Side-chain replacements in a minibinder against an LprI domain protein

The target was the lysozyme inhibitor LprI N-terminal domain-containing protein.

Target sequence: MKKIMAFILLSYSAAPFALQIDRNNLYSPAYTKCLDNAKGEHPSVMSCIEDEKILLRKMSLERLHDDIHDDEQTKLALKIKNMDSMWALFVREKCTVILELGGQRGEMLKGDCEVREEIERLRYIREIFIESEI

Starting minibinder sequence: MTTKEIIEAAQKVLDNPKSKEQLEKAYDALEEVYESLPDDDENAKTIVSVMLDIDIEVLYIDDN

Co-folded model of the target and the binder:
């Protein structure tokens, strides 16, 4: 194959960012597709990250809203909500460490760290409300 | 202001949100009222529900 064809195939087939970092298969199909379509381009990847963080945060808030059926669950939802500022500070500090890797990849991996923390928070909320119903 | 008046004011903010600051002020007022209420007050669930709706709206509003 000519050098041009090999270069095009390598560029096109460069491992999608999502496949490189989704070690626990945590991502939604929509987020995975967004990252694949971004083709590792920094502005497009950061757009996928920002949109997914907003969606995950909305899902967490909707879960809290949808599960308040009585006074006990209302208090539980508020306690979880009141931890938000401490949780957000921890996530910021944790994920900012990744910027030490440098460059645009460091920024994208920091954003990925933030998406993963939102996923884990949503899972925590879901688990808490499942157990409160027992 | 009464508890119900504070709830209605917050709901009016949700109906036509003008800024993140306005939403956050409505949230803080609701939180303060909630903390003053007995555990079984009839308004407690509504207050928390409106507070969560405010948090959702904050996700989409431009900061100004």
């Amino acid at each position: 194959m000519k050098k041009i064809m090999a270069f095009i195939l390598l560029s096109y087939s460069a491992a999608p960012f999502a496949l490189q970092i989704d070690r626990n298969n945590l991502y939604s199909p929509a987020y995975t597709k967004c990252l694949d379509n971004a083709k590792g381009e920094h502005p497009s990847v950061m757009s996928c990250i920002e949109d997914e963080k907003i969606l995950l945060r909305k899902m967490s808030l909707e879960r809290l809203h949808d599960d308040i059926h009585d006074d006990e669950q209302t208090k539980l939802a508020l306690k979880i909500k009141n931890m938000d500022s401490m949780w957000a500070l921890f996530v910021r500090e944790k994920c900012t460490v990744i910027l030490e890797l440098g460059g645009q990849r460091g920024e994208m991996l920091k954003g990925d760290c933030e998406v993963r923390e939102e996923i884990e928070r949503l899972r925590y909320i879901r688990e808490i409300f499942i157990e409160s119903e027992i | 202001m009464t508890t119900k008046e504070i709830i209605e004011a917050a709901q009016k903010v949700l109906d036509n949100p003008k800024s993140k600051e306005q939403l956050e002020k409505a949230y803080d007022a609701l939180e303060e009222v909630y903390e003053s209420l007995p555990d079984d007050d009839e308004n407690a669930k509504t207050i928390v529900s409106v507070m969560l709706d405010i948090d959702i709206e904050v996700l989409y509003i431009d900061d100004n």

All structures and binding effects described here were computed, and none was measured experimentally.

The first design carried A44L+S49K, and its interface was predicted to bind better than that of the starting sequence. Both replacements lay in the binder's third helix. S49 had formed a hydrogen bond with target H65, whereas the longer lysine lay against target H65 and I68 and donated a hydrogen bond to the I68 backbone. Position 44 only grazed target T74 as either alanine or leucine. The lysine was therefore the likelier source of the gain, although it was not tested alone. This design became the template, the best sequence so far and the basis for further replacements.

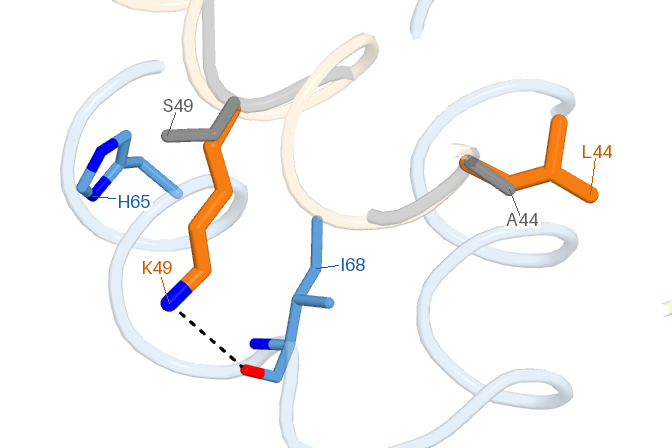
S49K and A44L near target H65 and I68, with old side chains in gray, new ones in orange and target residues in blue. Dashes in these pictures mark polar contacts in a single prediction; the text counts only contacts that most of the models share.

For V48L+K49R, the prediction was that binding deteriorated sharply. V48 had rested on target T74, and leucine instead reached I68, A77 and L78. Arginine kept the contacts of K49 with target H65 and I68 but lacked its backbone hydrogen bond, and binder D55 stopped packing against target K81. Even conservative replacements may thus disturb a close fit. Neither was kept.

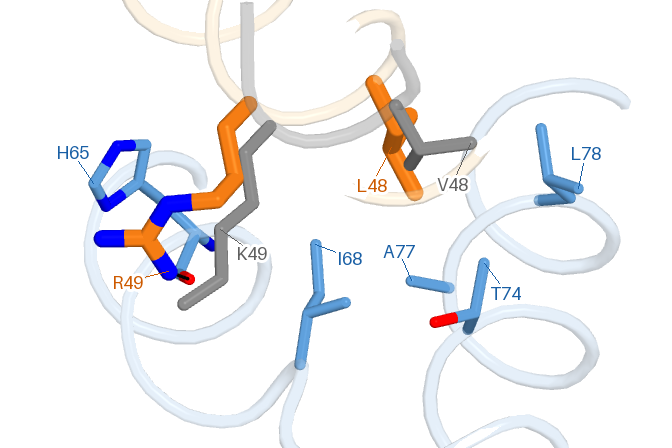
V48L and K49R with target H65, I68, T74, A77 and L78.

In simulations of the complex, I56P+L59V bound far less favorably than the template. In the third helix, I56 had contacted target L61 and E62, and L59 had lain along target R57 and K58. The variant could not be placed reliably on the target, so its contacts were unknown. Proline lacks the amide hydrogen needed within a helix and valine is shorter than leucine, so a distorted helix with poorer packing was a plausible cause.

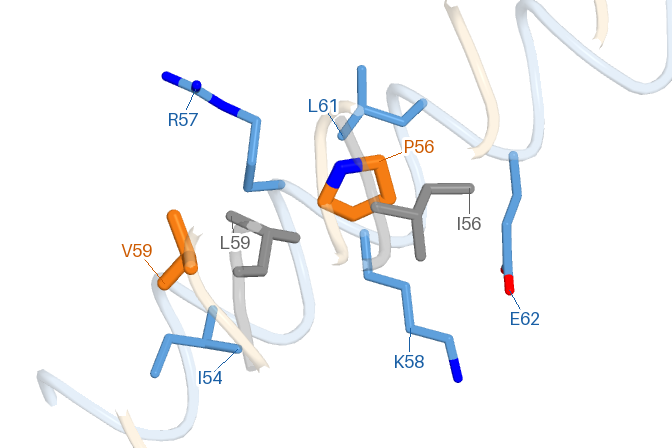
L59V and I56P laid onto the earlier design's pose, with target I54, R57, K58, L61 and E62.

Here K45M raised predicted binding. In the starting design, K45 had donated a hydrogen bond to the backbone of target I68, but in the template that role belonged to K49, leaving K45 simply resting against I68. Methionine kept this contact and extended it to H69 in the same target loop. A flexible, uncharged side chain probably suited a position that now served mainly for packing. The design became the new template.

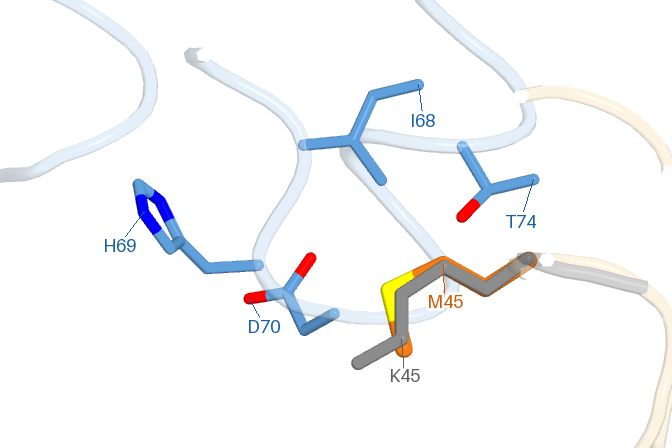
K45M beside target I68, H69, D70 and T74.

The binder carrying M45F+I56Q+L59S+Y60F was predicted to underperform the template by a wide margin. It yielded no dependable model of the complex. The replacements put a rigid ring where M45 had met the target loop, made the nonpolar positions 56 and 59 polar, and removed the hydroxyl from Y60, which had contacted target I54 and K58. Loss of nonpolar surface along the helix was a reasonable explanation, but no single replacement could be blamed.

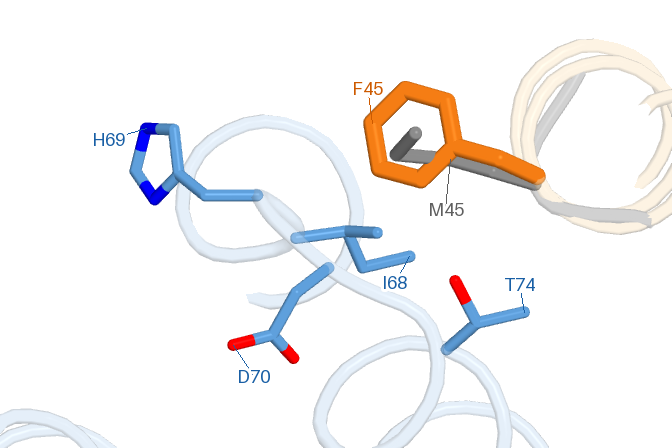
M45F laid onto the earlier design's pose, with target I68, H69, D70 and T74.

With Y27E+V48W, the modelled interface bound much worse. Y27, in the second helix, had formed a hydrogen bond with target K81, and V48 had sat against target T74. The position of the variant on the target was too uncertain to assign new contacts. Glutamate could in principle pair with a lysine, so suspicion fell more on the tryptophan, which may have been too bulky for the space valine occupied.

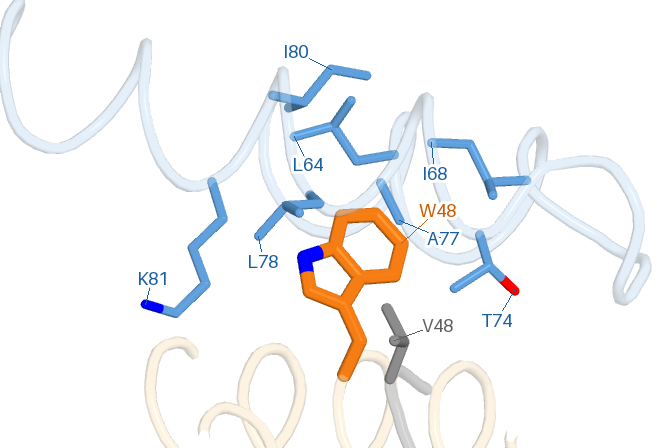
V48W among target L64, I68, T74, A77, L78, I80 and K81.

For E21K, computed binding held about steady. This second-helix position made no lasting contact with the target with either charge, which probably explained the tolerance. Binder M45 picked up a contact with target D70, without evident benefit. The template was unchanged.

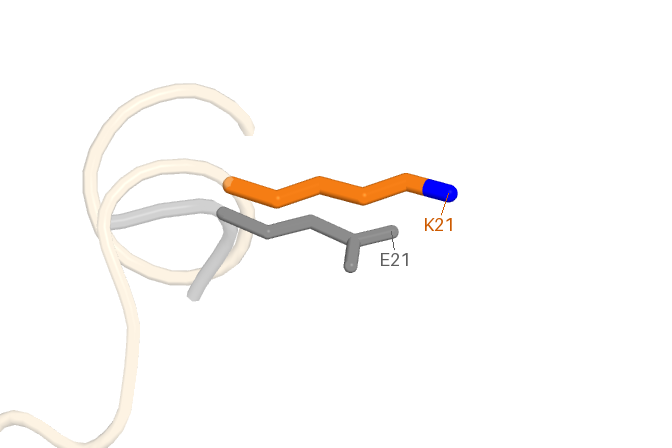
E21K, with no target residue close enough to be drawn.

In simulations, Y34M+L59Y bound much less favorably than the template. Methionine preserved the contact that Y34, in the second helix, had made with target L78. Tyrosine at 59 touched target I54 and R57, where leucine had touched R57 and K58. Binder D63 also reached target I54, while D55 lost its packing against target K81. The larger ring may have shifted this end of the helix, though the effect of Y34M was not separated.

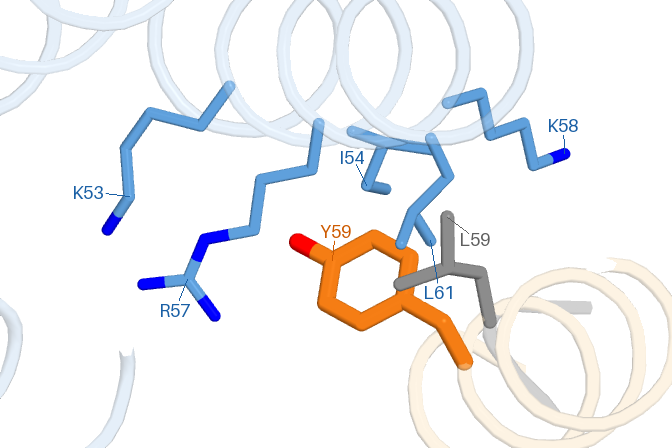
L59Y with target K53, I54, R57, K58 and L61.

The pair L52Y+D53F greatly lowered predicted binding. L52 had occupied the middle of the interface, touching target L64, H65 and K81, while D53 had formed a hydrogen bond with target H65. No trustworthy arrangement emerged for the variant. Phenylalanine could not supply that hydrogen bond, and adjacent aromatic rings may have crowded the two helices apart.

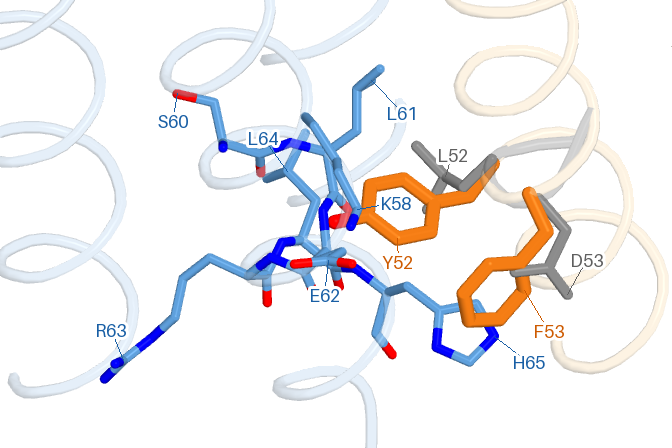
L52Y and D53F laid onto the earlier design's pose, near target L61, E62, L64 and H65.

The design carrying M45S+D55E underperformed the template in predicted binding. Serine only brushed target I68 and T74, giving up the packing of methionine against I68 and H69. Glutamate retained the contact of D55 with target L61 and its salt bridge with K81, but it no longer packed against that lysine and came close to the negative charge of target D84. Lost packing and charge repulsion could both have contributed. New contacts elsewhere, including a hydrogen bond from binder Y34 to target N82, did not compensate.

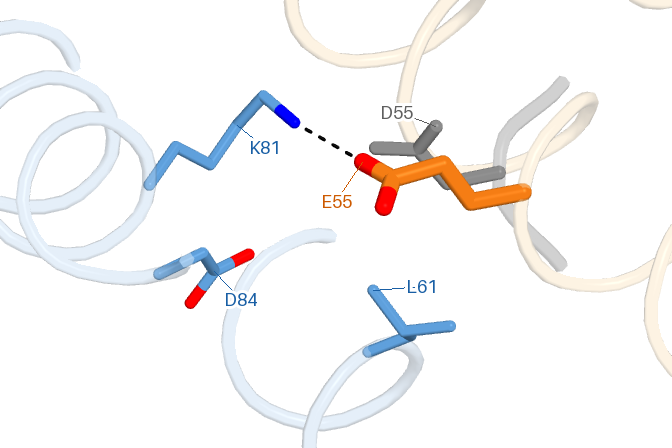
D55E with target L61, K81 and D84.

For Y34W+D39Q+L52F+I56V, the interface was computed to bind far worse. Tryptophan touched target K81 as well as L78, and the loop residue at 39 remained at the fringe near target K75. Phenylalanine at 52 kept target L64 and K81 but exchanged H65 for L61 and D84. Valine at 56 kept target L61 and lost E62. Binder V48 also moved from target T74 to K81, suggesting that the helix had settled into a different, poorer fit.

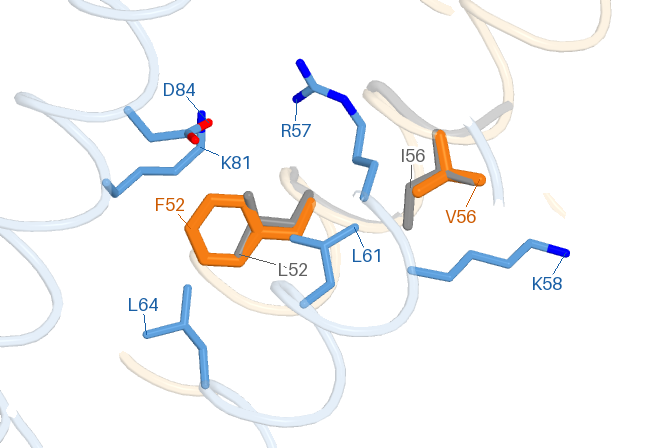
L52F and I56V, with the old binder laid onto the new pose, near target K58, L61, L64, K81 and D84.

With Y34I+L44D, predicted binding was essentially unchanged. Isoleucine maintained the contact of Y34 with target L78, and aspartate, like leucine, scarcely reached target T74. Binder M45, V48 and M51 gained contacts while D55 lost its packing against target K81. The result suggested that position 34 did not need an aromatic ring and that position 44 could accept a charge. The template was retained.

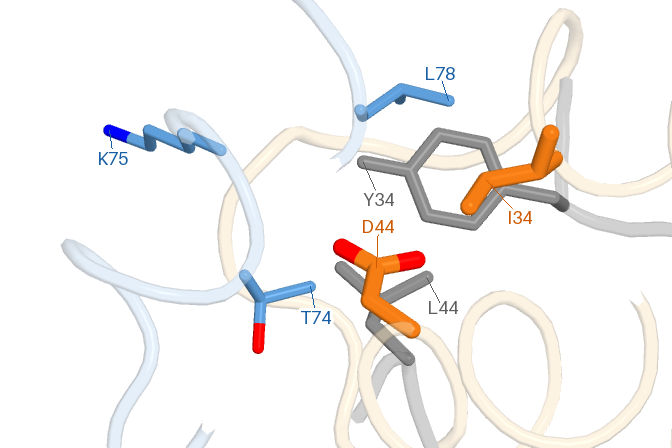
Y34I and L44D with target T74, K75 and L78.

In simulations, L44V+K49Y+D53S+D55Y bound far less favorably than the template. No reliable complex was obtained. Apart from the peripheral change at 44, each replacement altered a polar partner of the target: K49 for the I68 backbone, D53 for H65 and D55 for K81. Disturbing these interactions together probably removed much of what held the helix in register.

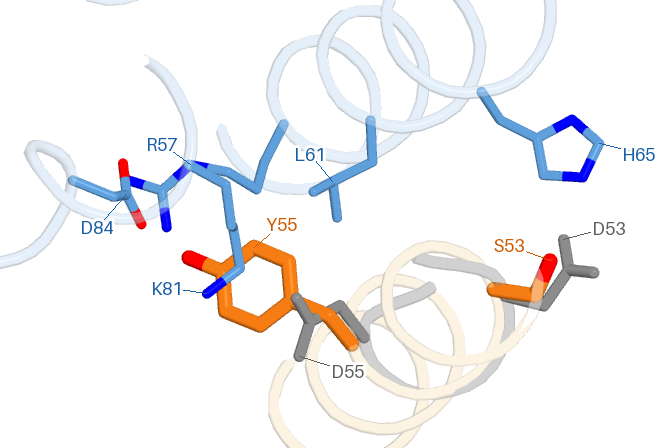
D55Y and D53S laid onto the earlier design's pose, with target R57, L61, H65, K81 and D84.

Here D55H alone lowered computed binding severely. Histidine still touched target K81 and formed a hydrogen bond with it, but the salt bridge and the contact with target L61 were gone. Farther along the helix, binder Y60 lost target I54 and K58. A largely neutral ring appeared to be a poor substitute for a short, negatively charged side chain beside this lysine.

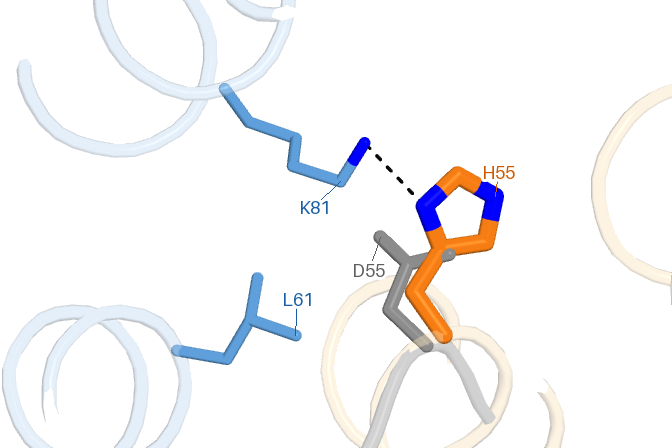
D55H with target L61 and K81.

The binder carrying V48G+L52W was predicted to fall far short of the template. Its placement on the target was unresolved. Glycine removed the side chain that had met target T74 and would be expected to destabilize the helix, while tryptophan added considerable bulk beside target L64 and H65. Shrinking one side chain evidently did not make up for enlarging another a turn away.

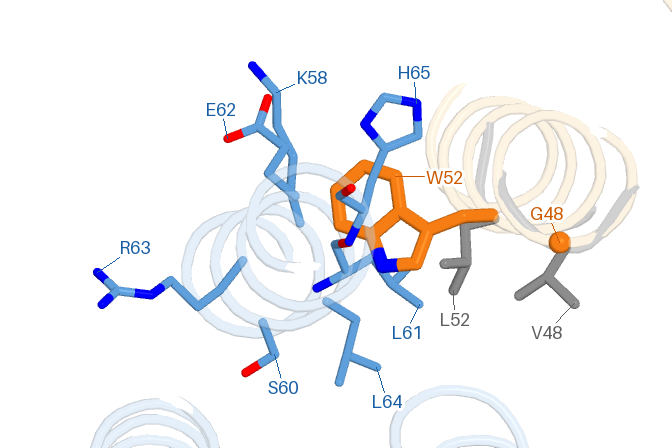
L52W and V48G laid onto the earlier design's pose, near target L61, E62, L64 and H65.

With L44F, the modelled interface bound about as well as the template. Leucine had hardly touched target T74, whereas phenylalanine lay against T74, K75 and L78. Binder D39 also gained a contact with target K75, and D55 lost its packing against target K81. The added contacts at this edge brought no net advantage, and the replacement was not kept.

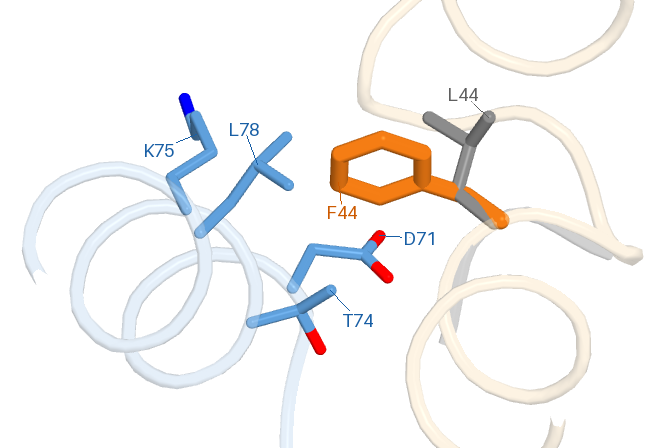
L44F with target D71, T74, K75 and L78.

For K49S+L59S, predicted binding deteriorated greatly. The variant had no well-defined position on the target. Restoring serine at 49 removed the long side chain that had reached target I68, and serine at 59 was probably too small and polar to cover the hydrocarbon portions of target R57 and K58. The helix was thus likely weakened at widely separated points.

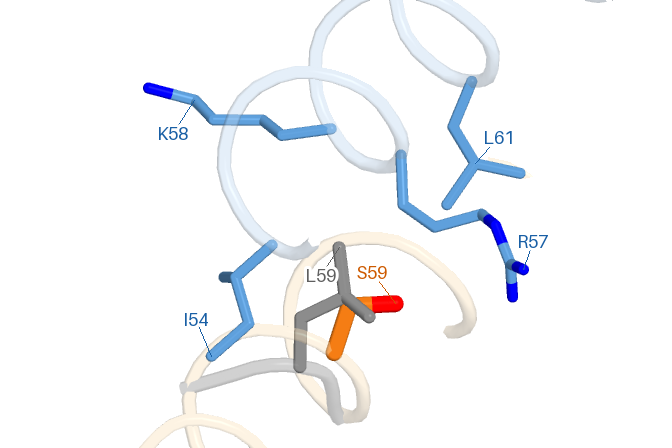
L59S laid onto the earlier design's pose, with target I54, R57, K58 and L61.

In simulations, Y34S+D55G bound much less favorably than the template. Serine lost target L78 and only skimmed K81, while glycine gave up the salt bridge with K81 and made slight contact with target L61. Binder Y27 lost its hydrogen bond to target K81, V48 left target T74, and L44 and M45 found new partners. The binder appeared to have shifted once its hold on L78 and K81 was removed.

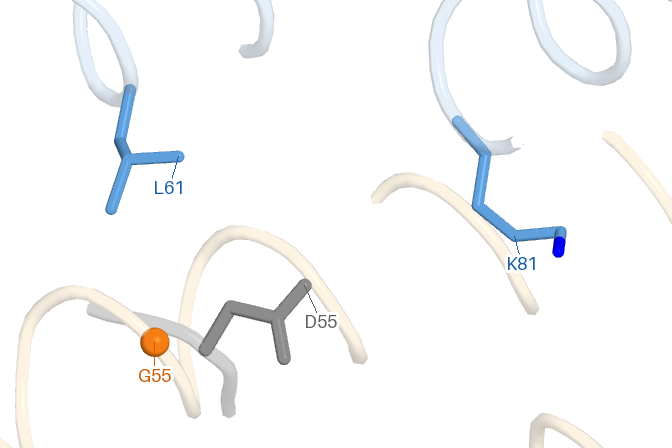
D55G with target L61 and K81.

The combination E24Q+Y27N+D53E+Y60E raised predicted binding. Position 24 had no steady contact before or after, and asparagine at 27 gave up the tyrosine's hydrogen bond to target K81. E53 kept the hydrogen bond to target H65 and, being longer than aspartate, also lay against that residue. E60 exchanged the packing of tyrosine against target I54 and K58 for a salt bridge with K58, while binder L59 extended to I54. The glutamates were the likeliest contributors, though neither was tested alone. All four replacements were carried forward.

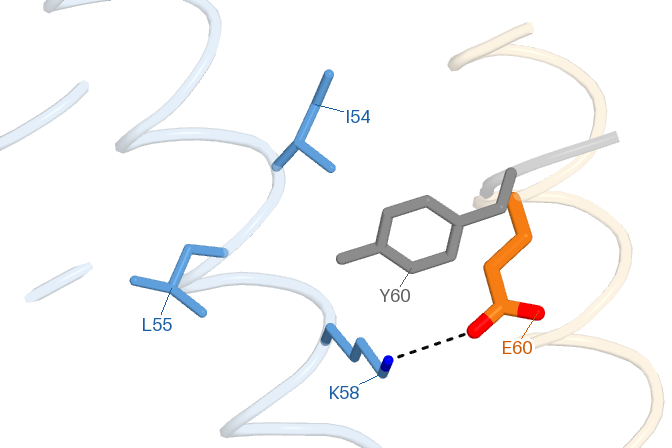
Y60E with target I54, L55 and K58.

This design was the best overall. It differed from the start by E24Q+Y27N+A44L+K45M+S49K+D53E+Y60E, had a confidently modelled interface and was predicted to bind far better.

Final minibinder sequence: MTTKEIIEAAQKVLDNPKSKEQLQKANDALEEVYESLPDDDENLMTIVKVMLEIDIEVLEIDDN

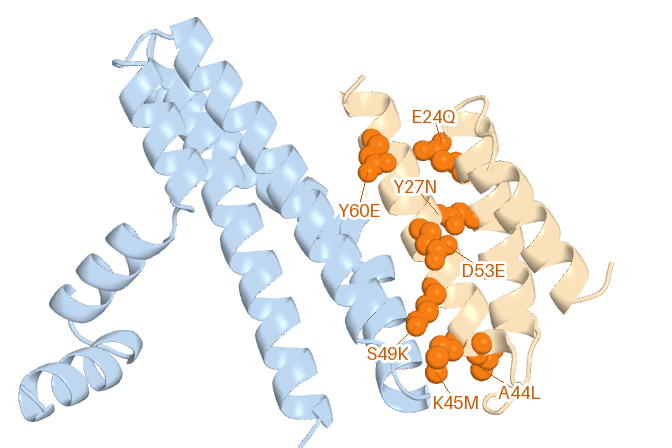
The whole final complex, with the target in pale blue, the binder in pale orange and side chains that differ from the start as orange spheres.

Against this target, the predictions favored an unbroken third helix bearing moderately sized nonpolar side chains. V48 met target T74 and L78, L52 met L64 and H65, I56 met K58, L61 and E62, and L59 met I54, R57 and K58. Methionine at 45 suited the target loop from I68 to D70, and tyrosine or isoleucine at 34 covered target L78. Around this core, the favored polar residues were lysine at 49 beside target H65 and I68, an acidic side chain at 53 for H65, and glutamate at 60 for K58. Aspartate at 55, paired with target K81, had the most direct support, since histidine alone caused a large predicted loss and the longer glutamate approached target D84.

Positions 21 and 44 tolerated varied chemistry with little predicted effect. The predictions disfavored designs with aromatic rings at 48, 52 or 59, with proline or glycine in the binding helix, or with serine in place of the larger packing residues, although these replacements were all tested in combinations. Close fit and well-placed charges appeared to matter more than additional contacts.